Mutations in a minibinder against a DUF5112 domain-containing protein

The target was a DUF5112 domain-containing protein from Bacteroidales.

Target sequence: MRTNRYIFLSILTVAVCSLFSACRPSHEQEVDKLNDTAYSYRYRRLDSTEHYARKALQQAADYESGRAEAYNHLAFVSTGKMHYAKAYLQLDSVNMATDNQIELAVADVQRMRISQRQSKNKSFYNHRESAHRRMRRINEEPDMLSERQKLRMVYAQSEFEIVT

Starting binder sequence: NEEIKKILKEELEILREELYKPYKGNVHIVKNKPGDKKGRKVFQVLKVQWHAVDGAIMSVQKALNELEA

The two are predicted to dock like this:
């Protein structure tokens, strides 16, 4: 009896993994892993965040949201190093890479943080309005988000609330 | 010399760990308390502390940038 349950659970696990893999190209899964690794270092070791974000960018190919996420991580590093001109260019690359509203909202929140650091109040409120509008749009269809996208959305919301 | 840059980089790592540690990398964990007043007050205190540590990080980063310029 227990052996049959372990075989069943193993088959179910393999079937779920196979369906997930069959639904997504392997390069997208690898880019997500690299971006997750970059994310894990984001406050502690900015050079590591940069390293893994650059690797994600190199492998993104046609994976637009993965490319955009990588640019968001690079902009986070540049902001942390107070290289704001570079950060803004990397954030512009997010907008050029994708229409993914989550990554575009993350980019807007990063613009809010830079504007706040530079005491640019008008720009701060303009970016806040844009971020809020994008997040509202995403929340209109919450069941369309993958588990990874839900975590990215929680990150965007959390950073938005810290900055405000 | 290069020893000052090394000290500043080590200080940044310590400060960034302090910024990260209370939230385990996710500020939203602190806010997930249901909408009671105590939970919101705790979040506001942590937010003030977060900005204070972030200000220290910026000061050290600025000094490092000036040495590397």
């Amino acid at each position: 009896m227990r052996t049959n349950r372990y075989i069943f659970l193993s088959i179910l696990t393999v079937a779920v993994c196979s369906l997930f893999s069959a639904c997504r190209p392997s390069h997208e899964q690898e880019v997500d892993k690299l971006n997750d690794t970059a994310y894990s270092y984001r406050y502690r070791r900015l050079d590591s965040t940069e390293h893994y974000a650059r690797k994600a960018l190199q492998q993104a190919a046609d994976y637009e949201s993965g490319r955009a996420e990588a640019y968001n991580h690079l902009a986070f590093v540049s902001t942390g190093k107070m290289h704001y001109a570079k950060a803004y260019l990397q954030l512009d690359s997010v907008n050029m890479a994708t229409d993914n509203q989550i990554e575009l909202a993350v980019a807007d929140v990063q613009r809010m943080r830079i504007s706040q650091r530079q005491s640019k109040n008008k720009s701060f409120y303009n970016h806040r309005e844009s971020a809020h509008r994008r997040m509202r749009r995403i929340n209109e269809e919450p069941d369309m988000l993958s588990e990874r996208q839900k975590l990215r959305m929680v990150y965007a919301q959390s950073e938005f609330e810290i900055v405000t | 010399n290069e020893e000052i840059k090394k000290i500043l980089k080590e200080e940044l790592e310590i400060l960034r760990e302090e910024l990260y540690k209370p939230y385990k990398g996710n500020v939203h964990i602190v806010k997930n308390k249901p909408g009671d007043k105590k939970g919101r007050k705790v979040f506001q205190v942590l937010k003030v502390q977060w900005h204070a540590v972030d200000g220290a990080i910026m000061s050290v980063q600025k000094a490092l940038n000036e040495l590397e310029a």

All structures and binding effects described here were predicted by computation, and none was measured.

The K31H/Q61E mutant was compared with the starting design, and its predicted binding was much worse. Binder Q61, on helix 2, had rested against target K81 and M82, while K31, on helix 1, had no stable partner. A glutamate near a lysine might look attractive, but partly burying a charge can cost more than the pairing returns. The mutant could not be placed reliably on the target, so that explanation remained a guess.

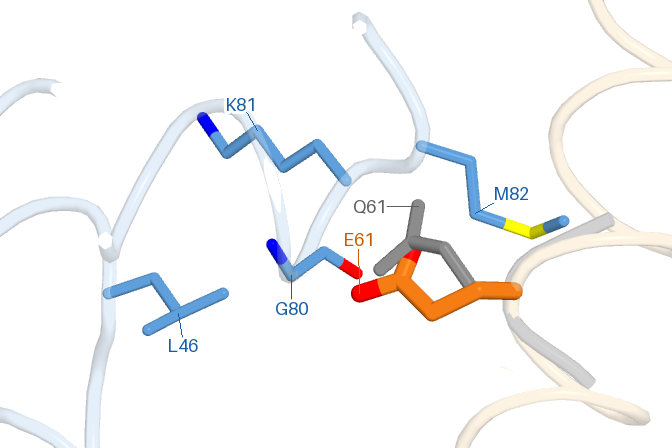
Q61E near target G80, K81 and M82, with the old side chain in gray, the new one in orange and target residues in blue. In every panel, a dashed line is a polar contact in that particular model; some don't hold up in repeat predictions, and the text doesn't count them.

According to the prediction, G25A/W50Y bound far more weakly than the running best, still the starting design. Binder G25 had only grazed target Y39 and R42, whereas W50, on helix 2, lay against target R113 and I162. No dependable complex emerged to show whether the smaller ring or the loss of glycine's backbone freedom mattered.

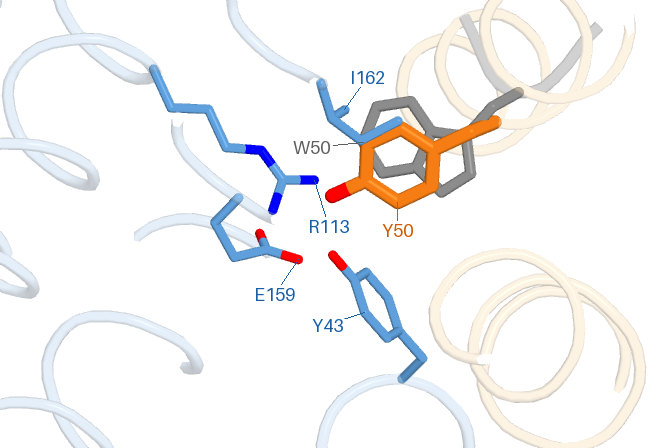
W50Y, overlaid on the earlier pose, with target Y43, R113, E159 and I162.

For R16N/D54E, predicted affinity fell sharply. Binder R16, on helix 1, had leaned on target Y43 and L46 and hydrogen-bonded to the backbone of target G80. Binder D54, on helix 2, had formed salt bridges with target R113 and R117. The new contacts were uncertain, but asparagine probably lacked arginine's reach, and glutamate would have carried the same charge farther out.

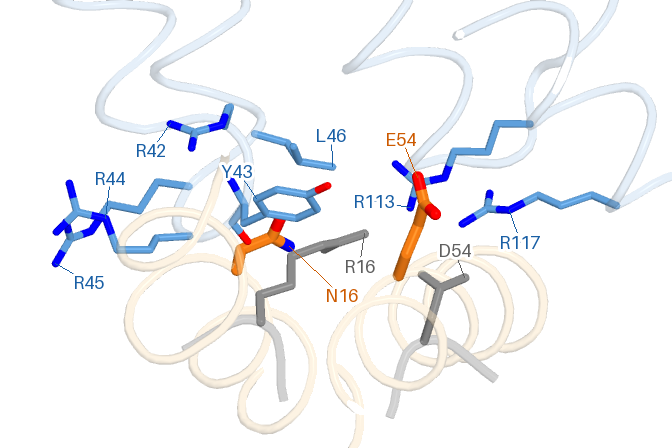
R16N and D54E, superposed on the earlier pose, with target Y43, L46, R113 and R117.

Set against the running best, R16V/L19M/K31Y was predicted to bind worse. Binder V16 touched target Y43 and R44 but lacked arginine's contacts with target L46 and G80, as suits a short side chain with no hydrogen-bond donor. Binder positions 19 and 31 had no consistent partners before or after. The binder shifted, bringing its H28 against target Y155, its I29 against target L151 and its N32 into a hydrogen bond with target S158, while its K47 lost the bond to the backbone of target T164. The gains apparently did not cover the losses.

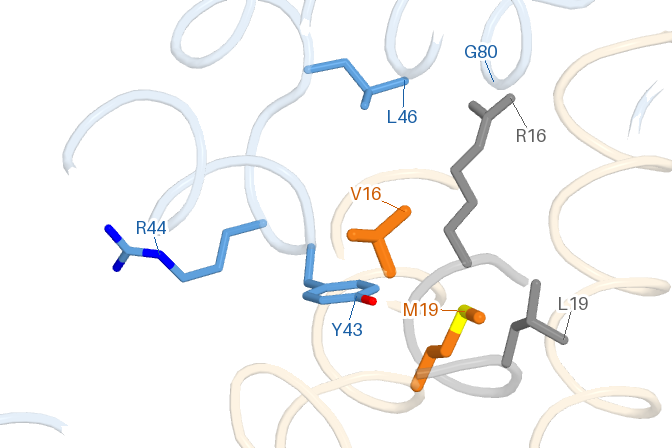
R16V and L19M beside target Y43, R44, L46 and G80.

The prediction put R16Y/V27R/K47F far below the running best, with no trustworthy binding arrangement. Binder K47, on helix 2, had hydrogen-bonded to the backbone of target E161 and T164 and lain along target I162. Phenylalanine's ring cannot donate such bonds. The mutant also gave up R16 and put a long, charged side chain where binder V27 had brushed target S158, so any of the three could have contributed.

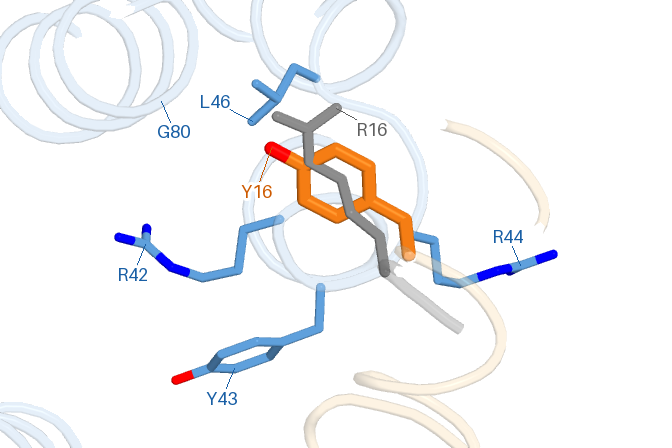
R16Y beside target Y43, R44, L46 and G80.

With R16D/M58G/N65Q, computed affinity was greatly diminished. On helix 2, binder M58 had contacted target M82 and R117, and binder N65 had hydrogen-bonded to the backbone of target K81. The new interface was unresolved, but glycine removed a packing side chain and may have weakened the helix, while aspartate was a poor mimic of R16 in both length and charge.

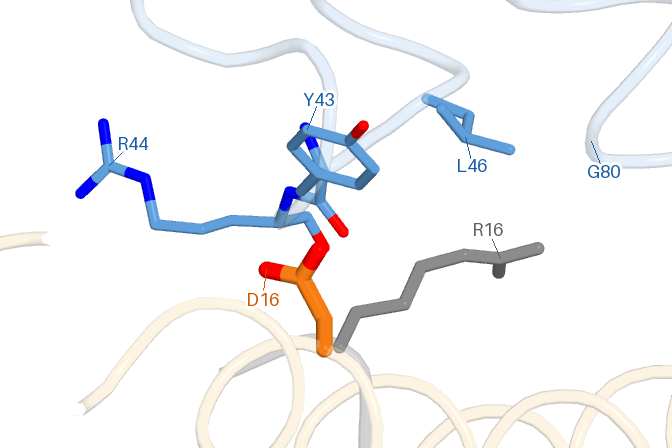
R16D, overlaid on the earlier pose, with target Y43, R44, L46 and G80.

L19F/N26R/K31N was assessed against the running best, and its modelled binding was far poorer. Of these helix 1 residues, only N26 had even skimmed the target, at R42. An arginine there might have been repelled by that like charge, but the mutant had no reliable placement and the old contacts did not explain so large a loss.

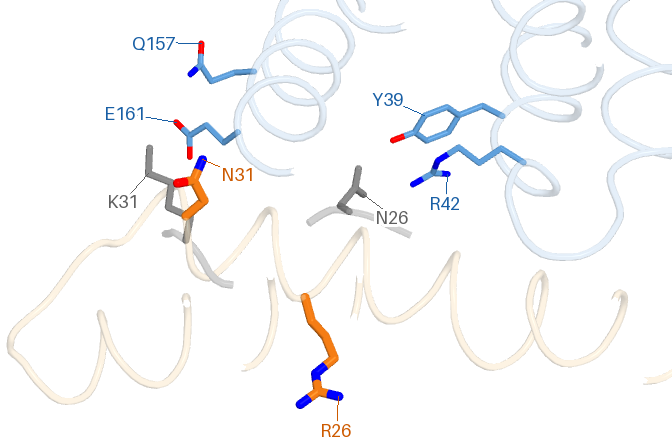
N26R and K31N, laid onto the earlier pose, with target Y39, R42, Q157 and E161.

By the prediction, L19V/K47S bound much less well than the running best, and its position on the target was uncertain. Serine was probably too short to replace lysine's bonds to the backbone of target E161 and T164. Binder L19 had no regular target contact, but valine is a weaker helix former and could have added to the damage.

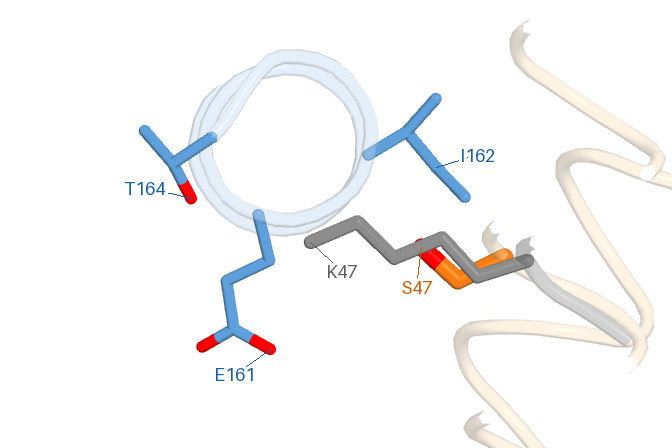
K47S, superposed on the earlier pose, with target E161, I162 and T164.

For Y20W/V27R/W50Y, expected affinity dropped steeply. Binder Y20, on helix 1, had sat against target Y43, and binder W50 against target R113 and I162. Tryptophan at 20 or arginine at 27, near target S158, may have crowded the interface, although there was no convincing complex in which to check.

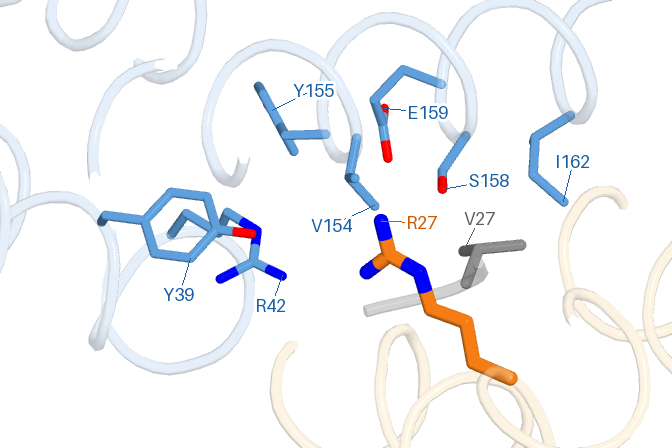
V27R, overlaid on the earlier pose, with target Y39, Y155, S158 and E159.

When E13R/L19F was compared with the running best, its predicted binding was much weaker. Binder E13, on helix 1, had made a salt bridge with target R45, and reversing the charge plausibly turned attraction into repulsion. The mutant's contacts could not be established, and a cost from L19F could not be excluded.

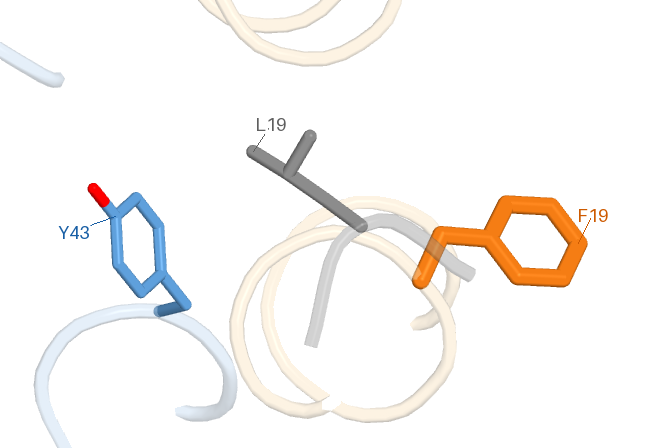
L19F, laid onto the earlier pose, with target Y43.

According to the calculation, E13T/N65S bound far worse than the running best. Threonine could not keep the salt bridge to target R45, and serine may have fallen short of the backbone of target K81. A polar link could thus have gone from each helix, though the binder's placement was too doubtful to confirm it.

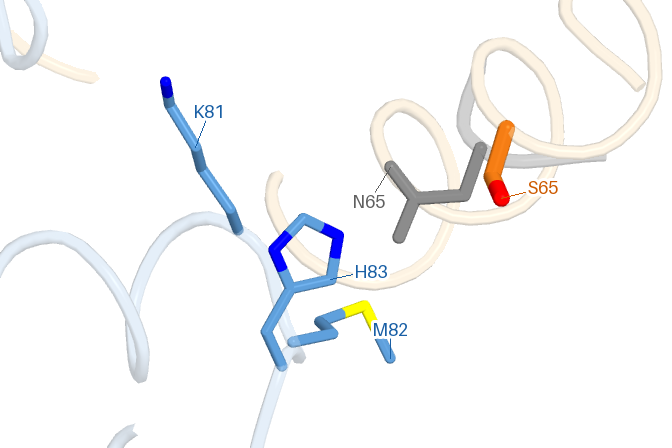
N65S, superposed on the earlier pose, with target K81, M82 and H83.

With R16L/V27N, predicted affinity was heavily reduced, and no clear binding mode emerged. Leucine could in principle have packed against target Y43 and L46, but its side chain could not hydrogen-bond to target G80. V27N also made a peripheral hydrophobic residue polar. The starting design remained the running best, with no mutation so far retained.

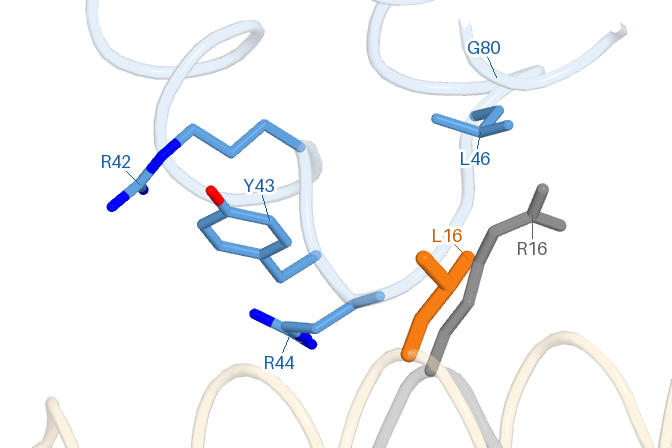
R16L beside target Y43, R44, L46 and G80.

E11I/N26Q/W50Y was weighed against the running best, and its predicted binding was better. Where binder N26 had only skimmed target R42, the longer Q26 hydrogen-bonded to target Y39. Binder Y50 kept tryptophan's contact with target I162, added one with target Y43 and hydrogen-bonded to target R113, a sensible fit for a ring with a polar tip. Binder position 11 stayed out of steady contact, and binder D54 lost its salt bridge to target R113.

W50Y had already appeared in two much poorer mutants, so its companions seemed to matter, and no single mutation could take the credit. All three were carried forward in the new running best.

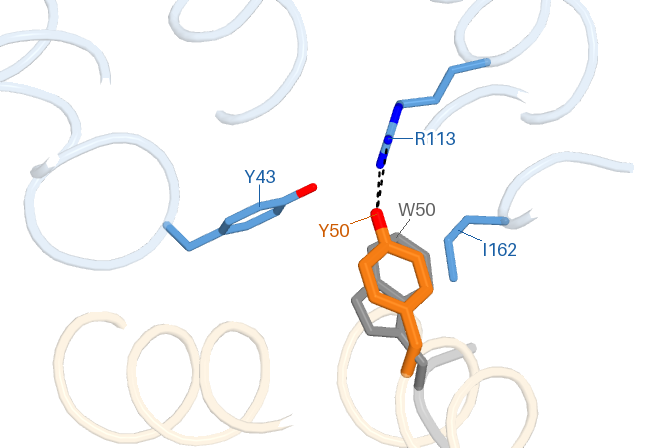
W50Y among target Y43, R113 and I162.

In the prediction, M58L/Q61N bound much more weakly than this new running best, in which binder M58 lay against target R117 and binder Q61 against target K81 and M82. Both mutations conserved chemical character, but branched leucine and shorter asparagine may have lacked the necessary shape or reach. The mutant gave no dependable complex and was dropped.

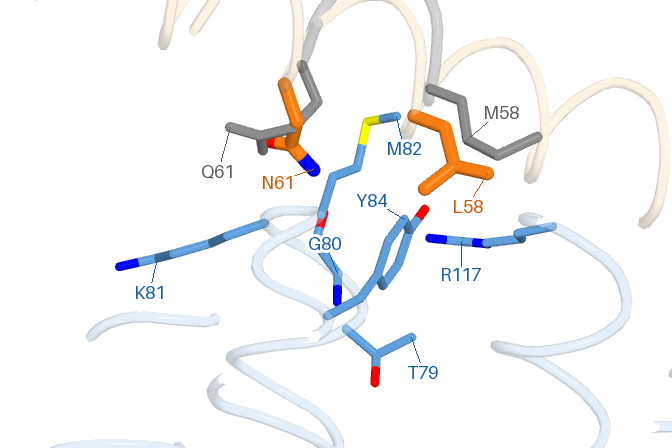
Q61N and M58L, overlaid on the earlier pose, with target K81, M82 and R117.

For R16I/Y23V, computed affinity was far lower, and neither mutation was kept. In the running best, binder R16 contacted target R44 and L46 and bonded to the backbone of target G80, while binder Y23 just reached target I162. The new contacts were uncertain, but losing that bond and putting two beta-branched residues in helix 1 were both plausible costs.

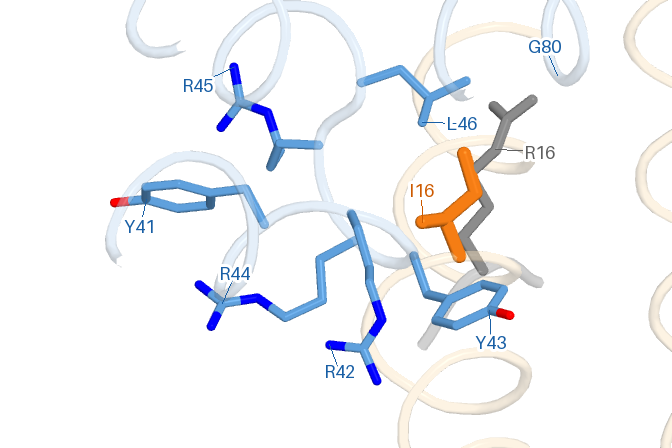
R16I, laid onto the earlier pose, with target Y43, R44, L46 and G80.

Y20H/A52E was compared with the running best, and its predicted binding was far better. Binder H20 rested on target Y43 as the tyrosine had, and position 52, on helix 2, had no lasting target contact as either residue. The differences lay elsewhere, because the binder shifted. Its Y23 now hydrogen-bonded to target Y39 and packed against target E159, its Q26 met target I162, and its R16 left target R44. The smaller ring at 20 may have let helix 1 settle differently, or the added negative charge may have suited the target's many nearby basic residues. The two effects could not be separated, and both mutations were kept.

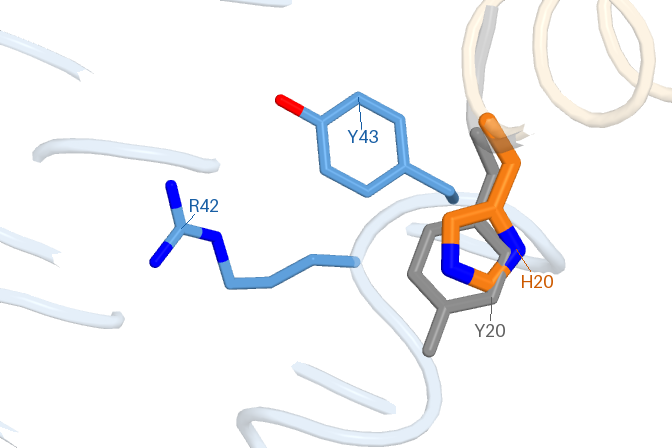
Y20H beside target R42 and Y43.

The best design overall therefore carried E11I, Y20H, N26Q, W50Y and A52E. It was predicted to bind far better than the starting design, with a confidently modelled interface.

Final binder sequence: NEEIKKILKEILEILREELHKPYKGQVHIVKNKPGDKKGRKVFQVLKVQYHEVDGAIMSVQKALNELEA

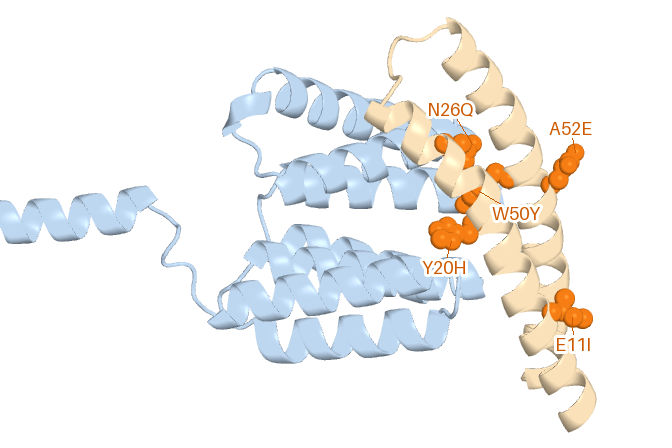
The whole final complex, with the target in pale blue, the binder in pale orange and side chains that differ from the start as orange spheres.

On helix 1, the predictions favored an acid at 13 facing target R45, and arginine at 16 against target Y43 and L46. Every replacement of R16 fared worse, though always alongside other mutations, and its bond to target G80 was absent from the final model, so its long side chain may have mattered as much as that bond. Target Y43 was surrounded by binder R16, L19, H20, Y23 and Y50. Tyrosine suited 23 and 50, where each ring met target I162, with Y23 hydrogen-bonding to target Y39 and E159 and Y50 to target Y43 and R113. Binder Q26 also covered target I162, while binder V27, V30 and K31 lay along the target helix from V154 to S158.

On helix 2, the favored design kept F43 against target E161, and the hydrogen-bond donors K47 and H51 facing the target backbone at E161, I162 and T164. It paired an aspartate at 54 with target R117, laid the long side chains of M58, Q61 and K62 around target M82, and bonded N65 to the backbone of target K81. With the caveat that no mutation was tested alone, the predictions argued against removing the acid at 13, replacing R16 or K47, or making even conservative changes at 54, 58, 61 and 65. They also favored leaving binder L19, V27 and K31 alone: these looked nearly idle at the start, yet every mutant that altered them fared worse, and all three touched the target in the final model.